# Fitting a minibinder to a DUF2240 family protein

How can a small helical protein cover exposed hydrocarbon while accommodating the charges beside it? That is the problem at this site on a DUF2240 family protein from Methanomethylovorans, where nonpolar and aromatic side chains lie among lysine, arginine and glutamate. All structures and binding changes here are computed, not measured.

Target: MDEFLCVVSAPFKQHATDRISIRDFEFALSFGLKWMSPENASKVRDTALALRLLEADENKLVPTFDIGKVEIPRGFRPSEKIFHERPLIEQIMAMIAACSGMDNRNVAALISRKQETLGDMVDIEIAALVVAREIGCDISRIYPKVLADMFPNME

Starting binder: SDEAYEEVMKLIKELEEIVKNDPDFQAIVALLKDYFIAEYPKLSPEGREKFAENFAEQLGKLIAALKQ

Predicted complex (target, then binder):
Amino acid sequence: MDEFLCVVSAPFKQHATDRISIRDFEFALSFGLKWMSPENASKVRDTALALRLLEADENKLVPTFDIGKVEIPRGFRPSEKIFHERPLIEQIMAMIAACSGMDNRNVAALISRKQETLGDMVDIEIAALVVAREIGCDISRIYPKVLADMFPNME
Amino acid sequence: SDEAYEEVMKLIKELEEIVKNDPDFQAIVALLKDYFIAEYPKLSPEGREKFAENFAEQLGKLIAALKQ
């Protein structure tokens, strides 16, 4: 969870800005930091946009979270795991952490408590969406992915 | 068809009444409603009917579970 947030934050911290071009974002991750291929840098951008960690404004990317609250450890390099599609629950937890400023342990506790309140009648992903909505996070891009598993399109 | 769509909307209204005093389930029902309304028109006429029938079936199961 924190690993992906560190990756998304790094280009903005390098440029000392909260607004950079798509090209500069991807260049920083690939050729600048030498963390990944240009193809994988584009996947990071797409994932971050889908999770609403970034917003696109014309040719610019803007974080929806406070870059200053993200502390990138010394010697940090992303693991290969960030390029695999994460379970939806992990994606939702990352979104909540970014939106609220809460750490992962507190996010997990809120979701677990919510699932108990719902009588354990719903999947953890649904409980996580309820928490995210309650906090005021923008779930518009992720909730259809969660519901698509429950109501598959049969076309 | 319009009949399948209206059946889903009828079941959603039934759910809204069942959960009227439970804010957490109200949020879940709202997500289900928003999802159905958003996705239904994206499908072919044939896909719409199948989608709505499946959706209604799952809503019926949820209604039954909440009533026990």

The binder has 68 residues, so every residue numbered above 100 is the target's. Each mutant is made from, and compared with, the best design so far, called the parent.

## 1. A27→I

A27, in the binder's second helix, hydrogen-bonds to R133 through its backbone. The replacement is predicted to increase affinity. I27 packs against V130 and R133, probably covering surface that a methyl group cannot reach. This mutant becomes the parent.

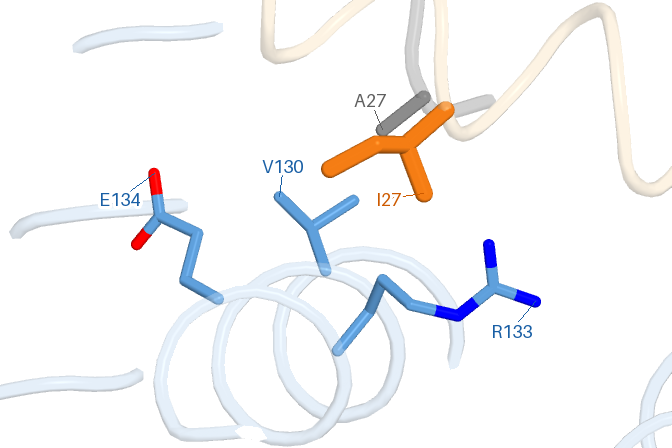
A27→I near V130, R133 and E134, with the old side chain gray, the new one orange and target residues blue. In every panel, a dashed line is a polar contact in that particular model; the description keeps to bonds found in a majority of the models.

## 2. I28→T

Next along the helix, I28 rests on L118, I126 and V130. With threonine in place, the modelled binder binds far worse. T28 only grazes these residues and V122, suggesting that a smaller, polar side chain leaves this hydrophobic patch poorly filled.

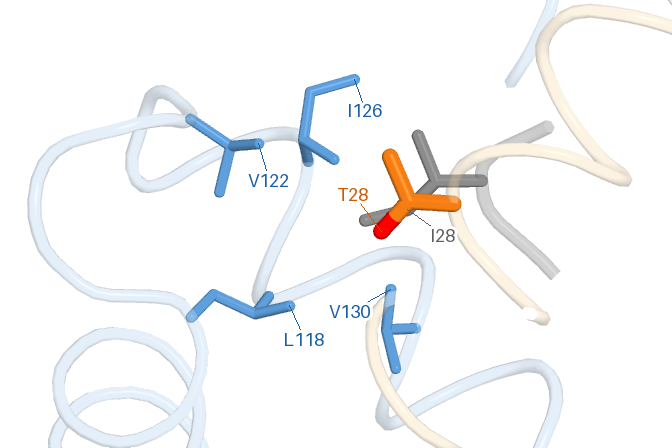
I28→T with L118, V122, I126 and V130.

## 3. D34→S and L66→A

D34, in helix 2, skims Y143, while L66, in helix 3, lies against M121. In silico, the pair should leave affinity about the same. S34 remains marginal, A66 has no lasting contact, and F25 shifts from M121 to V122. Neither original side chain seems essential. The parent stays.

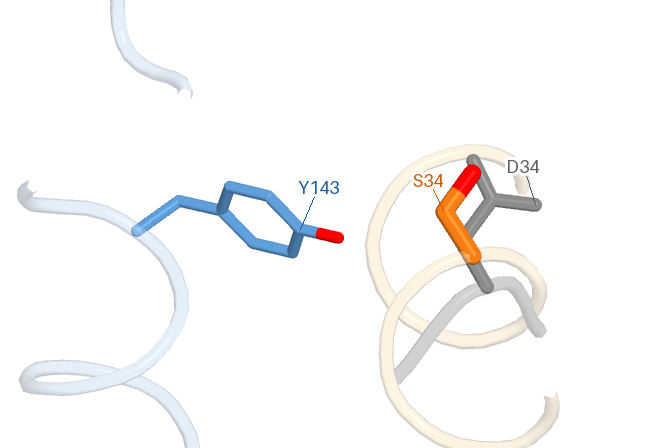
D34→S beside Y143.

## 4. L31→Y and L66→W

L31, in helix 2, packs against L129, I139 and Y143, and L66 meets M121. Together, the replacements sharply decrease predicted affinity. Y31 trades Y143 for R133, and W66 finds no stable contact. Tyrosine may fit the leucine's space badly, but the two effects cannot be separated.

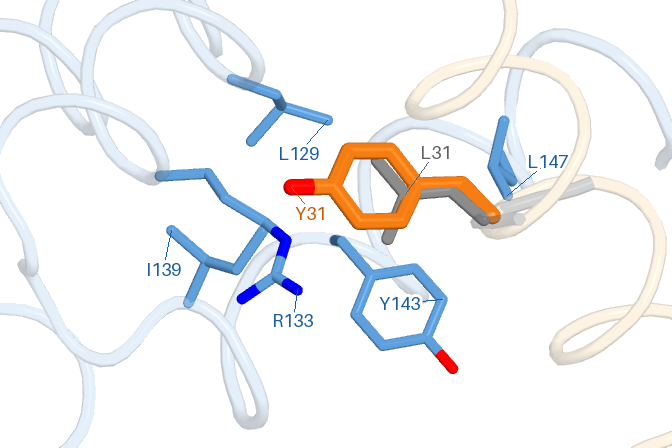
L31→Y among L129, R133, I139, Y143 and L147.

## 5. F55→M and A65→M

In helix 3, F55 leans on F151 and A65 just reaches M121. With both methionines, the binder is expected to bind about as well. M55 keeps the F151 contact and M65 packs on M121. A flexible nonpolar chain may substitute for the ring, but the parent is retained.

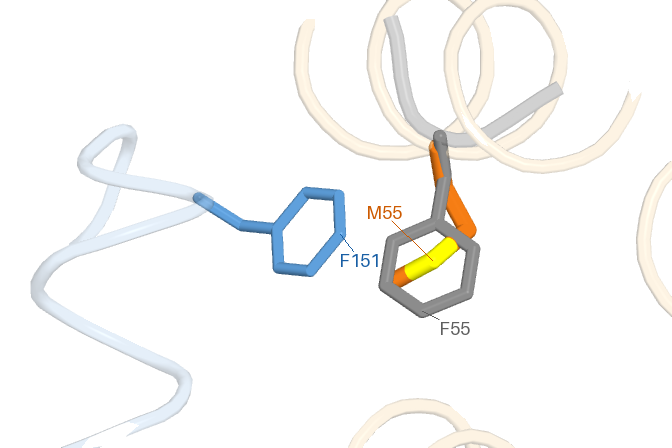
F55→M against F151.

## 6. D24→S

D24, in helix 2, touches K114, L118 and V130. It forms a salt bridge with K114 but also sits near the negative E134. By calculation, serine should raise affinity. S24 hydrogen-bonds to both K114 and E134, and I27 gains contact with E134. Relieving the repulsion probably outweighs losing the salt bridge. This mutant is the new parent.

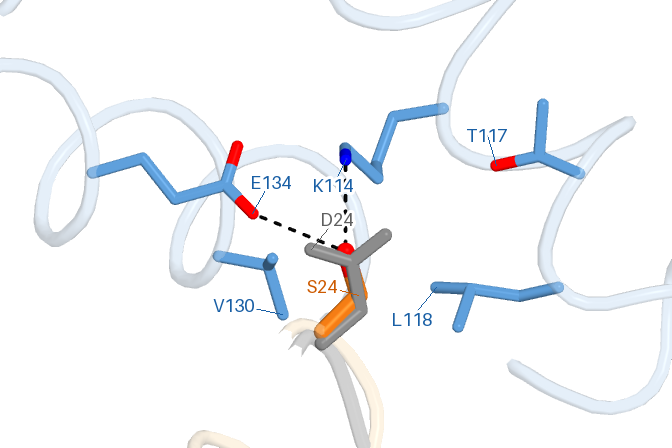
D24→S with K114, T117, L118, V130 and E134.

## 7. F55→K

The F55 ring packs against F151. Changing it to lysine decreases predicted affinity. K55 loses F151 and only brushes L147 and A148, so a charged chain seems a poor cover for this nonpolar surface.

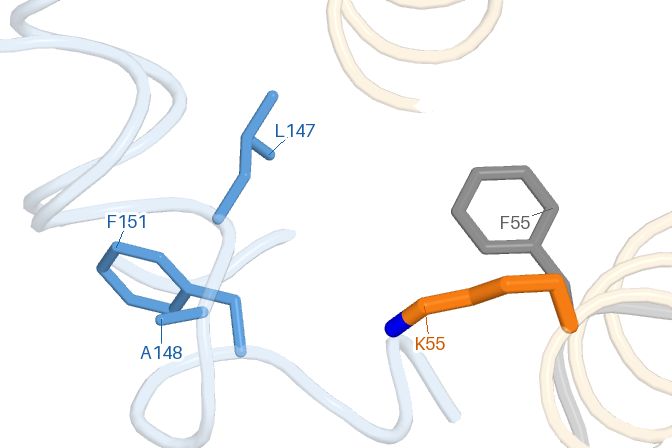
F55→K near L147, A148 and F151.

## 8. Y35→R

Y35, in helix 2, lies across Y143, P144 and L147. With arginine here, predicted binding is far worse. No reliable bound arrangement emerges, so there are no new contacts to read. Presumably a flexible, charged chain cannot replace the ring's packing.

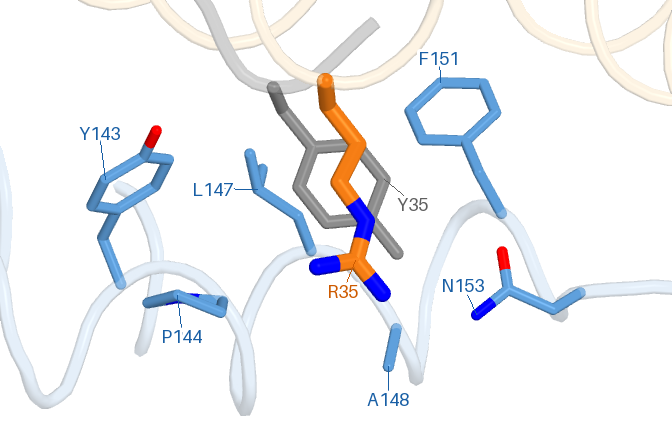
Y35→R with Y143, P144, L147 and F151.

## 9. S24→V and Q58→E

S24 hydrogen-bonds to K114 and E134, and Q58, in helix 3, rests on F151. In silico, the pair should lower affinity greatly, and the binder's placement becomes uncertain. Valine removes a hydroxyl and glutamate adds charge at a position beside an aromatic ring. Either could be responsible.

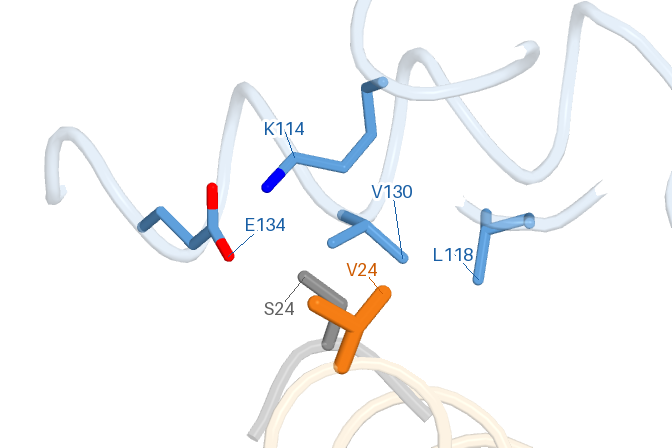
S24→V near K114, L118, V130 and E134.

## 10. S44→G and G47→A

The loop residue S44 hydrogen-bonds to E155, which G47, in helix 3, barely reaches. These replacements hardly alter predicted affinity. Neither new residue holds a target contact, suggesting that bonds to this end of the target contribute little. They are not carried forward.

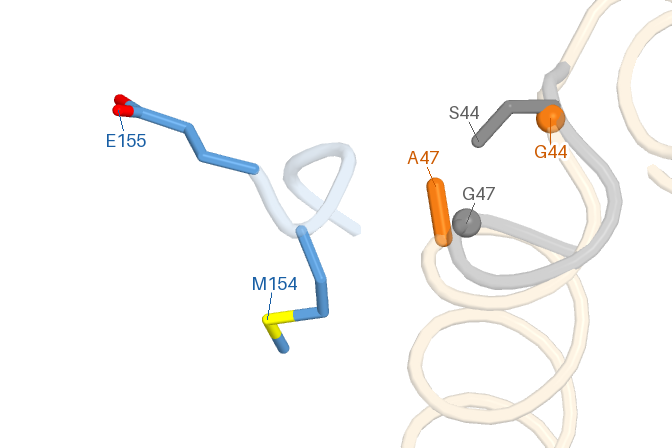
S44→G and G47→A near M154 and E155.

## 11. Y35→F

Y35 covers Y143, P144 and L147. With phenylalanine in place, the binder is expected to bind about the same. F35 keeps all three contacts and adds A148. Taken with the arginine mutant, this suggests that the ring matters and the hydroxyl is dispensable. The parent keeps tyrosine.

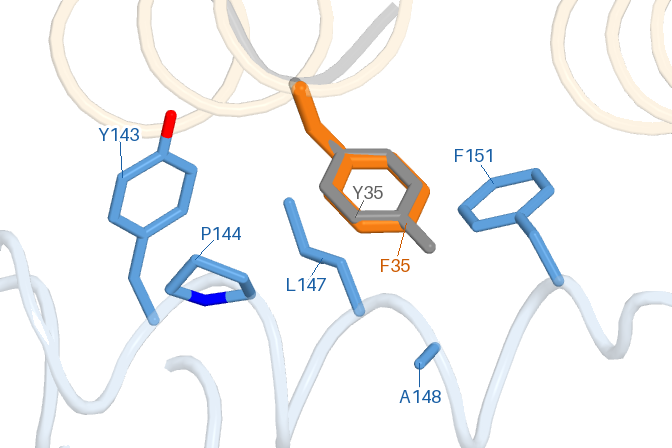
Y35→F with Y143, P144, L147 and A148.

## 12. L31→Y and F55→L

L31 contacts L129, I139 and Y143, while F55 contacts F151. By calculation, this pair should lower affinity steeply, and no dependable complex is obtained. Suspicion falls on Y31, shared with mutant 4, although neither mutant tests it alone.

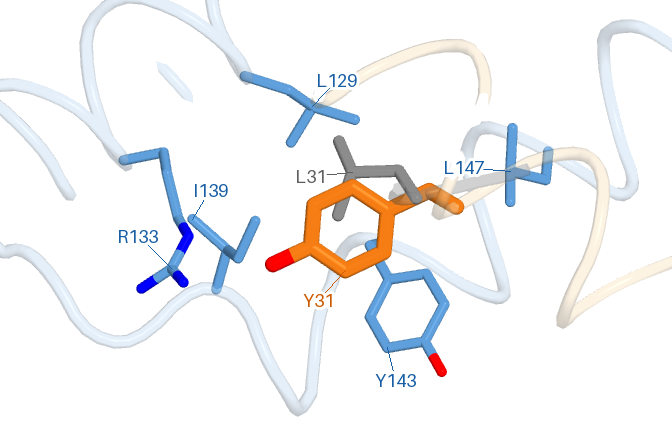
L31→Y with L129, R133, I139, Y143 and L147.

## 13. K50→L

K50, in helix 3, lies against M154. The replacement leaves predicted affinity essentially unchanged. L50 touches the same residue, perhaps doing no more than lysine's hydrocarbon stem already does. The parent stays.

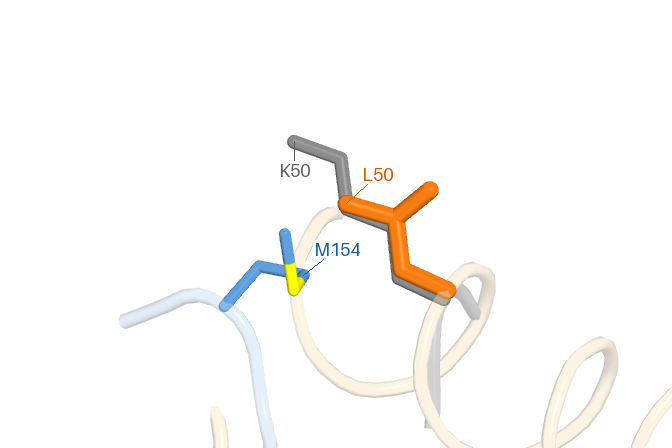
K50→L beside M154.

## 14. L31→F and F55→R

Again L31 starts against L129, I139 and Y143, and F55 against F151. With both replacements, modelled binding is far worse. F31 keeps the leucine's partners, adds V130, R133 and L147, and makes a backbone hydrogen bond to Y143, as does Y35. R55 only skims A148 and F151. Crowding at 31 or charge at 55 could be the cause, and extra contacts evidently need not mean a better fit.

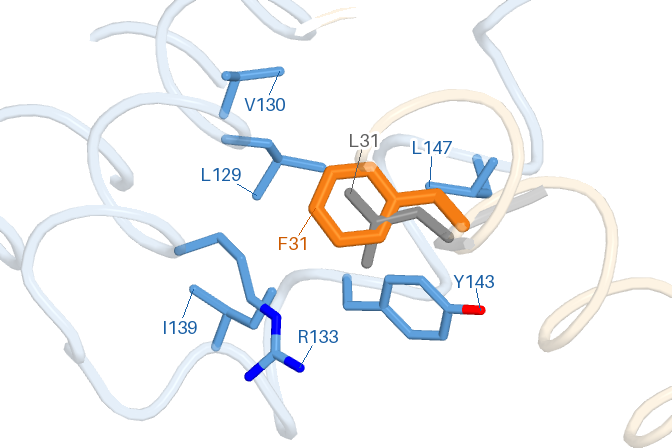
L31→F among L129, V130, R133, I139, Y143 and L147.

## 15. F25→W and F51→W

F25, in helix 2, packs on L118, while F51, in helix 3, hardly reaches F151. In silico, the two tryptophans should raise affinity. W25 spans L118, M121 and V122, and W51 packs against F151 and hydrogen-bonds to its backbone. Indole offers both a broader face and an NH donor, which may explain the gain, though neither replacement can be credited alone. Both enter the parent.

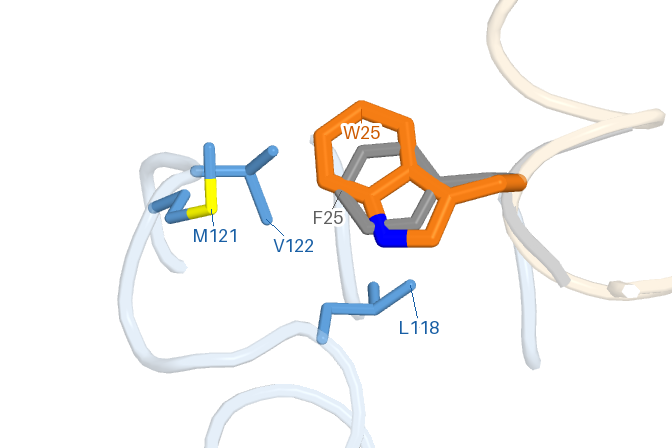
F25→W with L118, M121 and V122.

## 16. S24→Y and D34→I

S24 bridges K114 and E134, and D34 grazes Y143. The replacements greatly decrease predicted affinity, leaving no trustworthy bound structure. Tyrosine may be too bulky for serine's place, but I34 could also contribute.

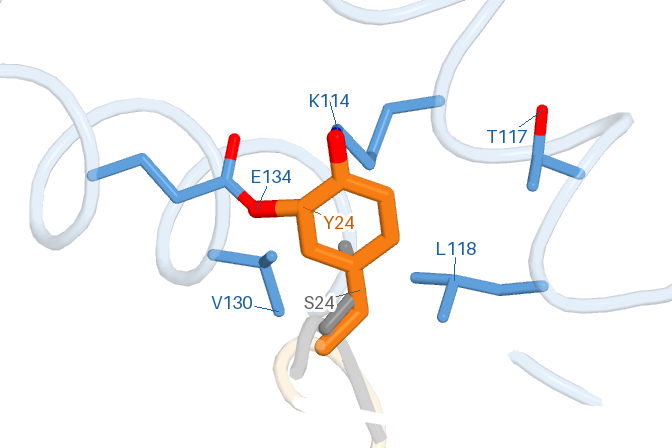
S24→Y near K114, T117, L118, V130 and E134.

## 17. F55→E

F55 sits against F151, which W51 now also covers. With glutamate in place, the binder is expected to bind worse. E55 still touches F151, but W51 shifts from F151 to N153. As with lysine, charge seems ill suited here, and it may disturb neighboring packing.

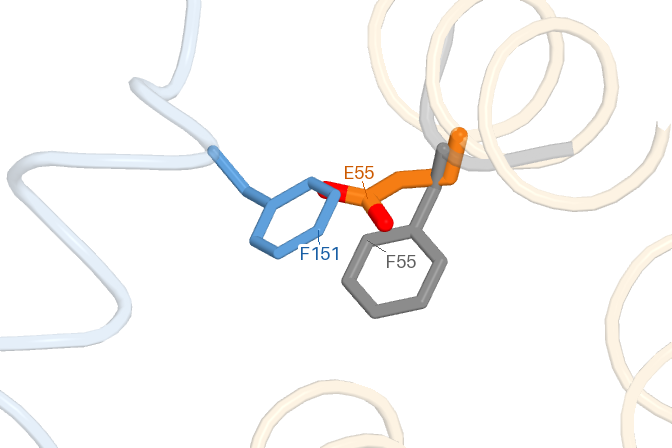
F55→E against F151.

## 18. L66→F

L66 rests on M121. By calculation, phenylalanine should make little difference to affinity. F66 keeps that contact, and with the earlier alanine mutant this suggests a tolerant position. The parent stays.

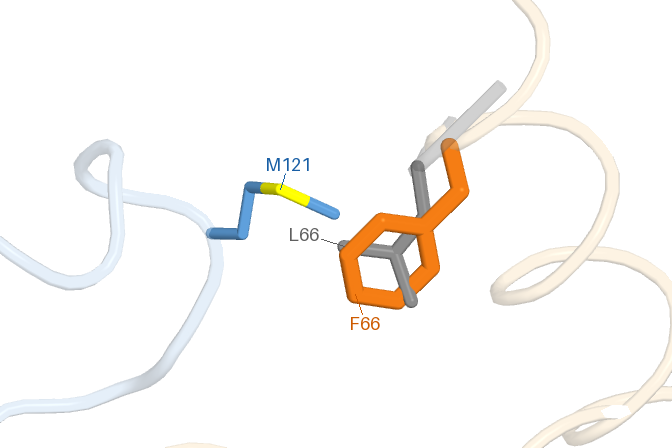
L66→F beside M121.

## The resulting design

The best design is mutant 15, carrying D24→S, F25→W, A27→I and F51→W. It is predicted to bind far better than the starting binder, with a confidently modelled interface.

Final binder: SDEAYEEVMKLIKELEEIVKNDPSWQIIVALLKDYFIAEYPKLSPEGREKWAENFAEQLGKLIAALKQ

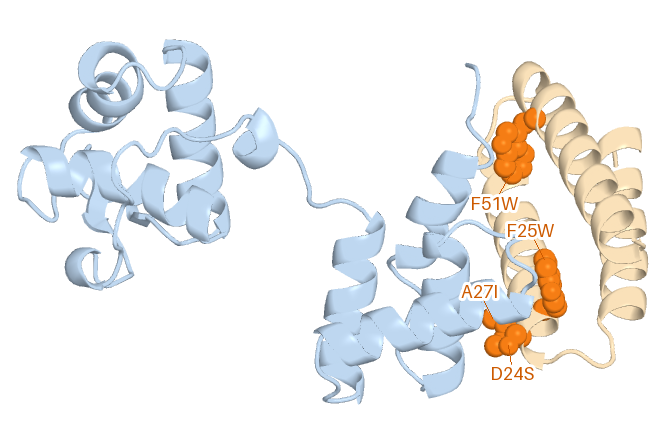
The final complex, with the target pale blue, the binder pale orange and side chains that differ from the start as orange spheres.

## What this target wants

The predictions favor a largely nonpolar face on helix 2. I27 covers V130 and R133, I28 fills the patch formed by L118, I126 and V130, and an aromatic ring at 35, tyrosine or phenylalanine, covers Y143, P144 and L147. Leucine is the safest choice at 31, since every mutant with an aromatic there fares far worse, although each also carries another replacement.

Around the target's F151, which L32 and Q58 also touch, the predictions favor a nonpolar residue at 55, phenylalanine or probably methionine. Tryptophans at 51 and 25 are favored as a pair, the latter covering L118, M121 and V122. Between K114 and E134, the preferred residue at 24 is small, neutral serine, which can hydrogen-bond to both.

The choices to avoid are threonine at 28, arginine at 35, charge at 55 and, less certainly, valine or a bulky ring at 24. Positions 44, 47, 50, 65 and 66 appear to offer little predicted gain with the replacements tried.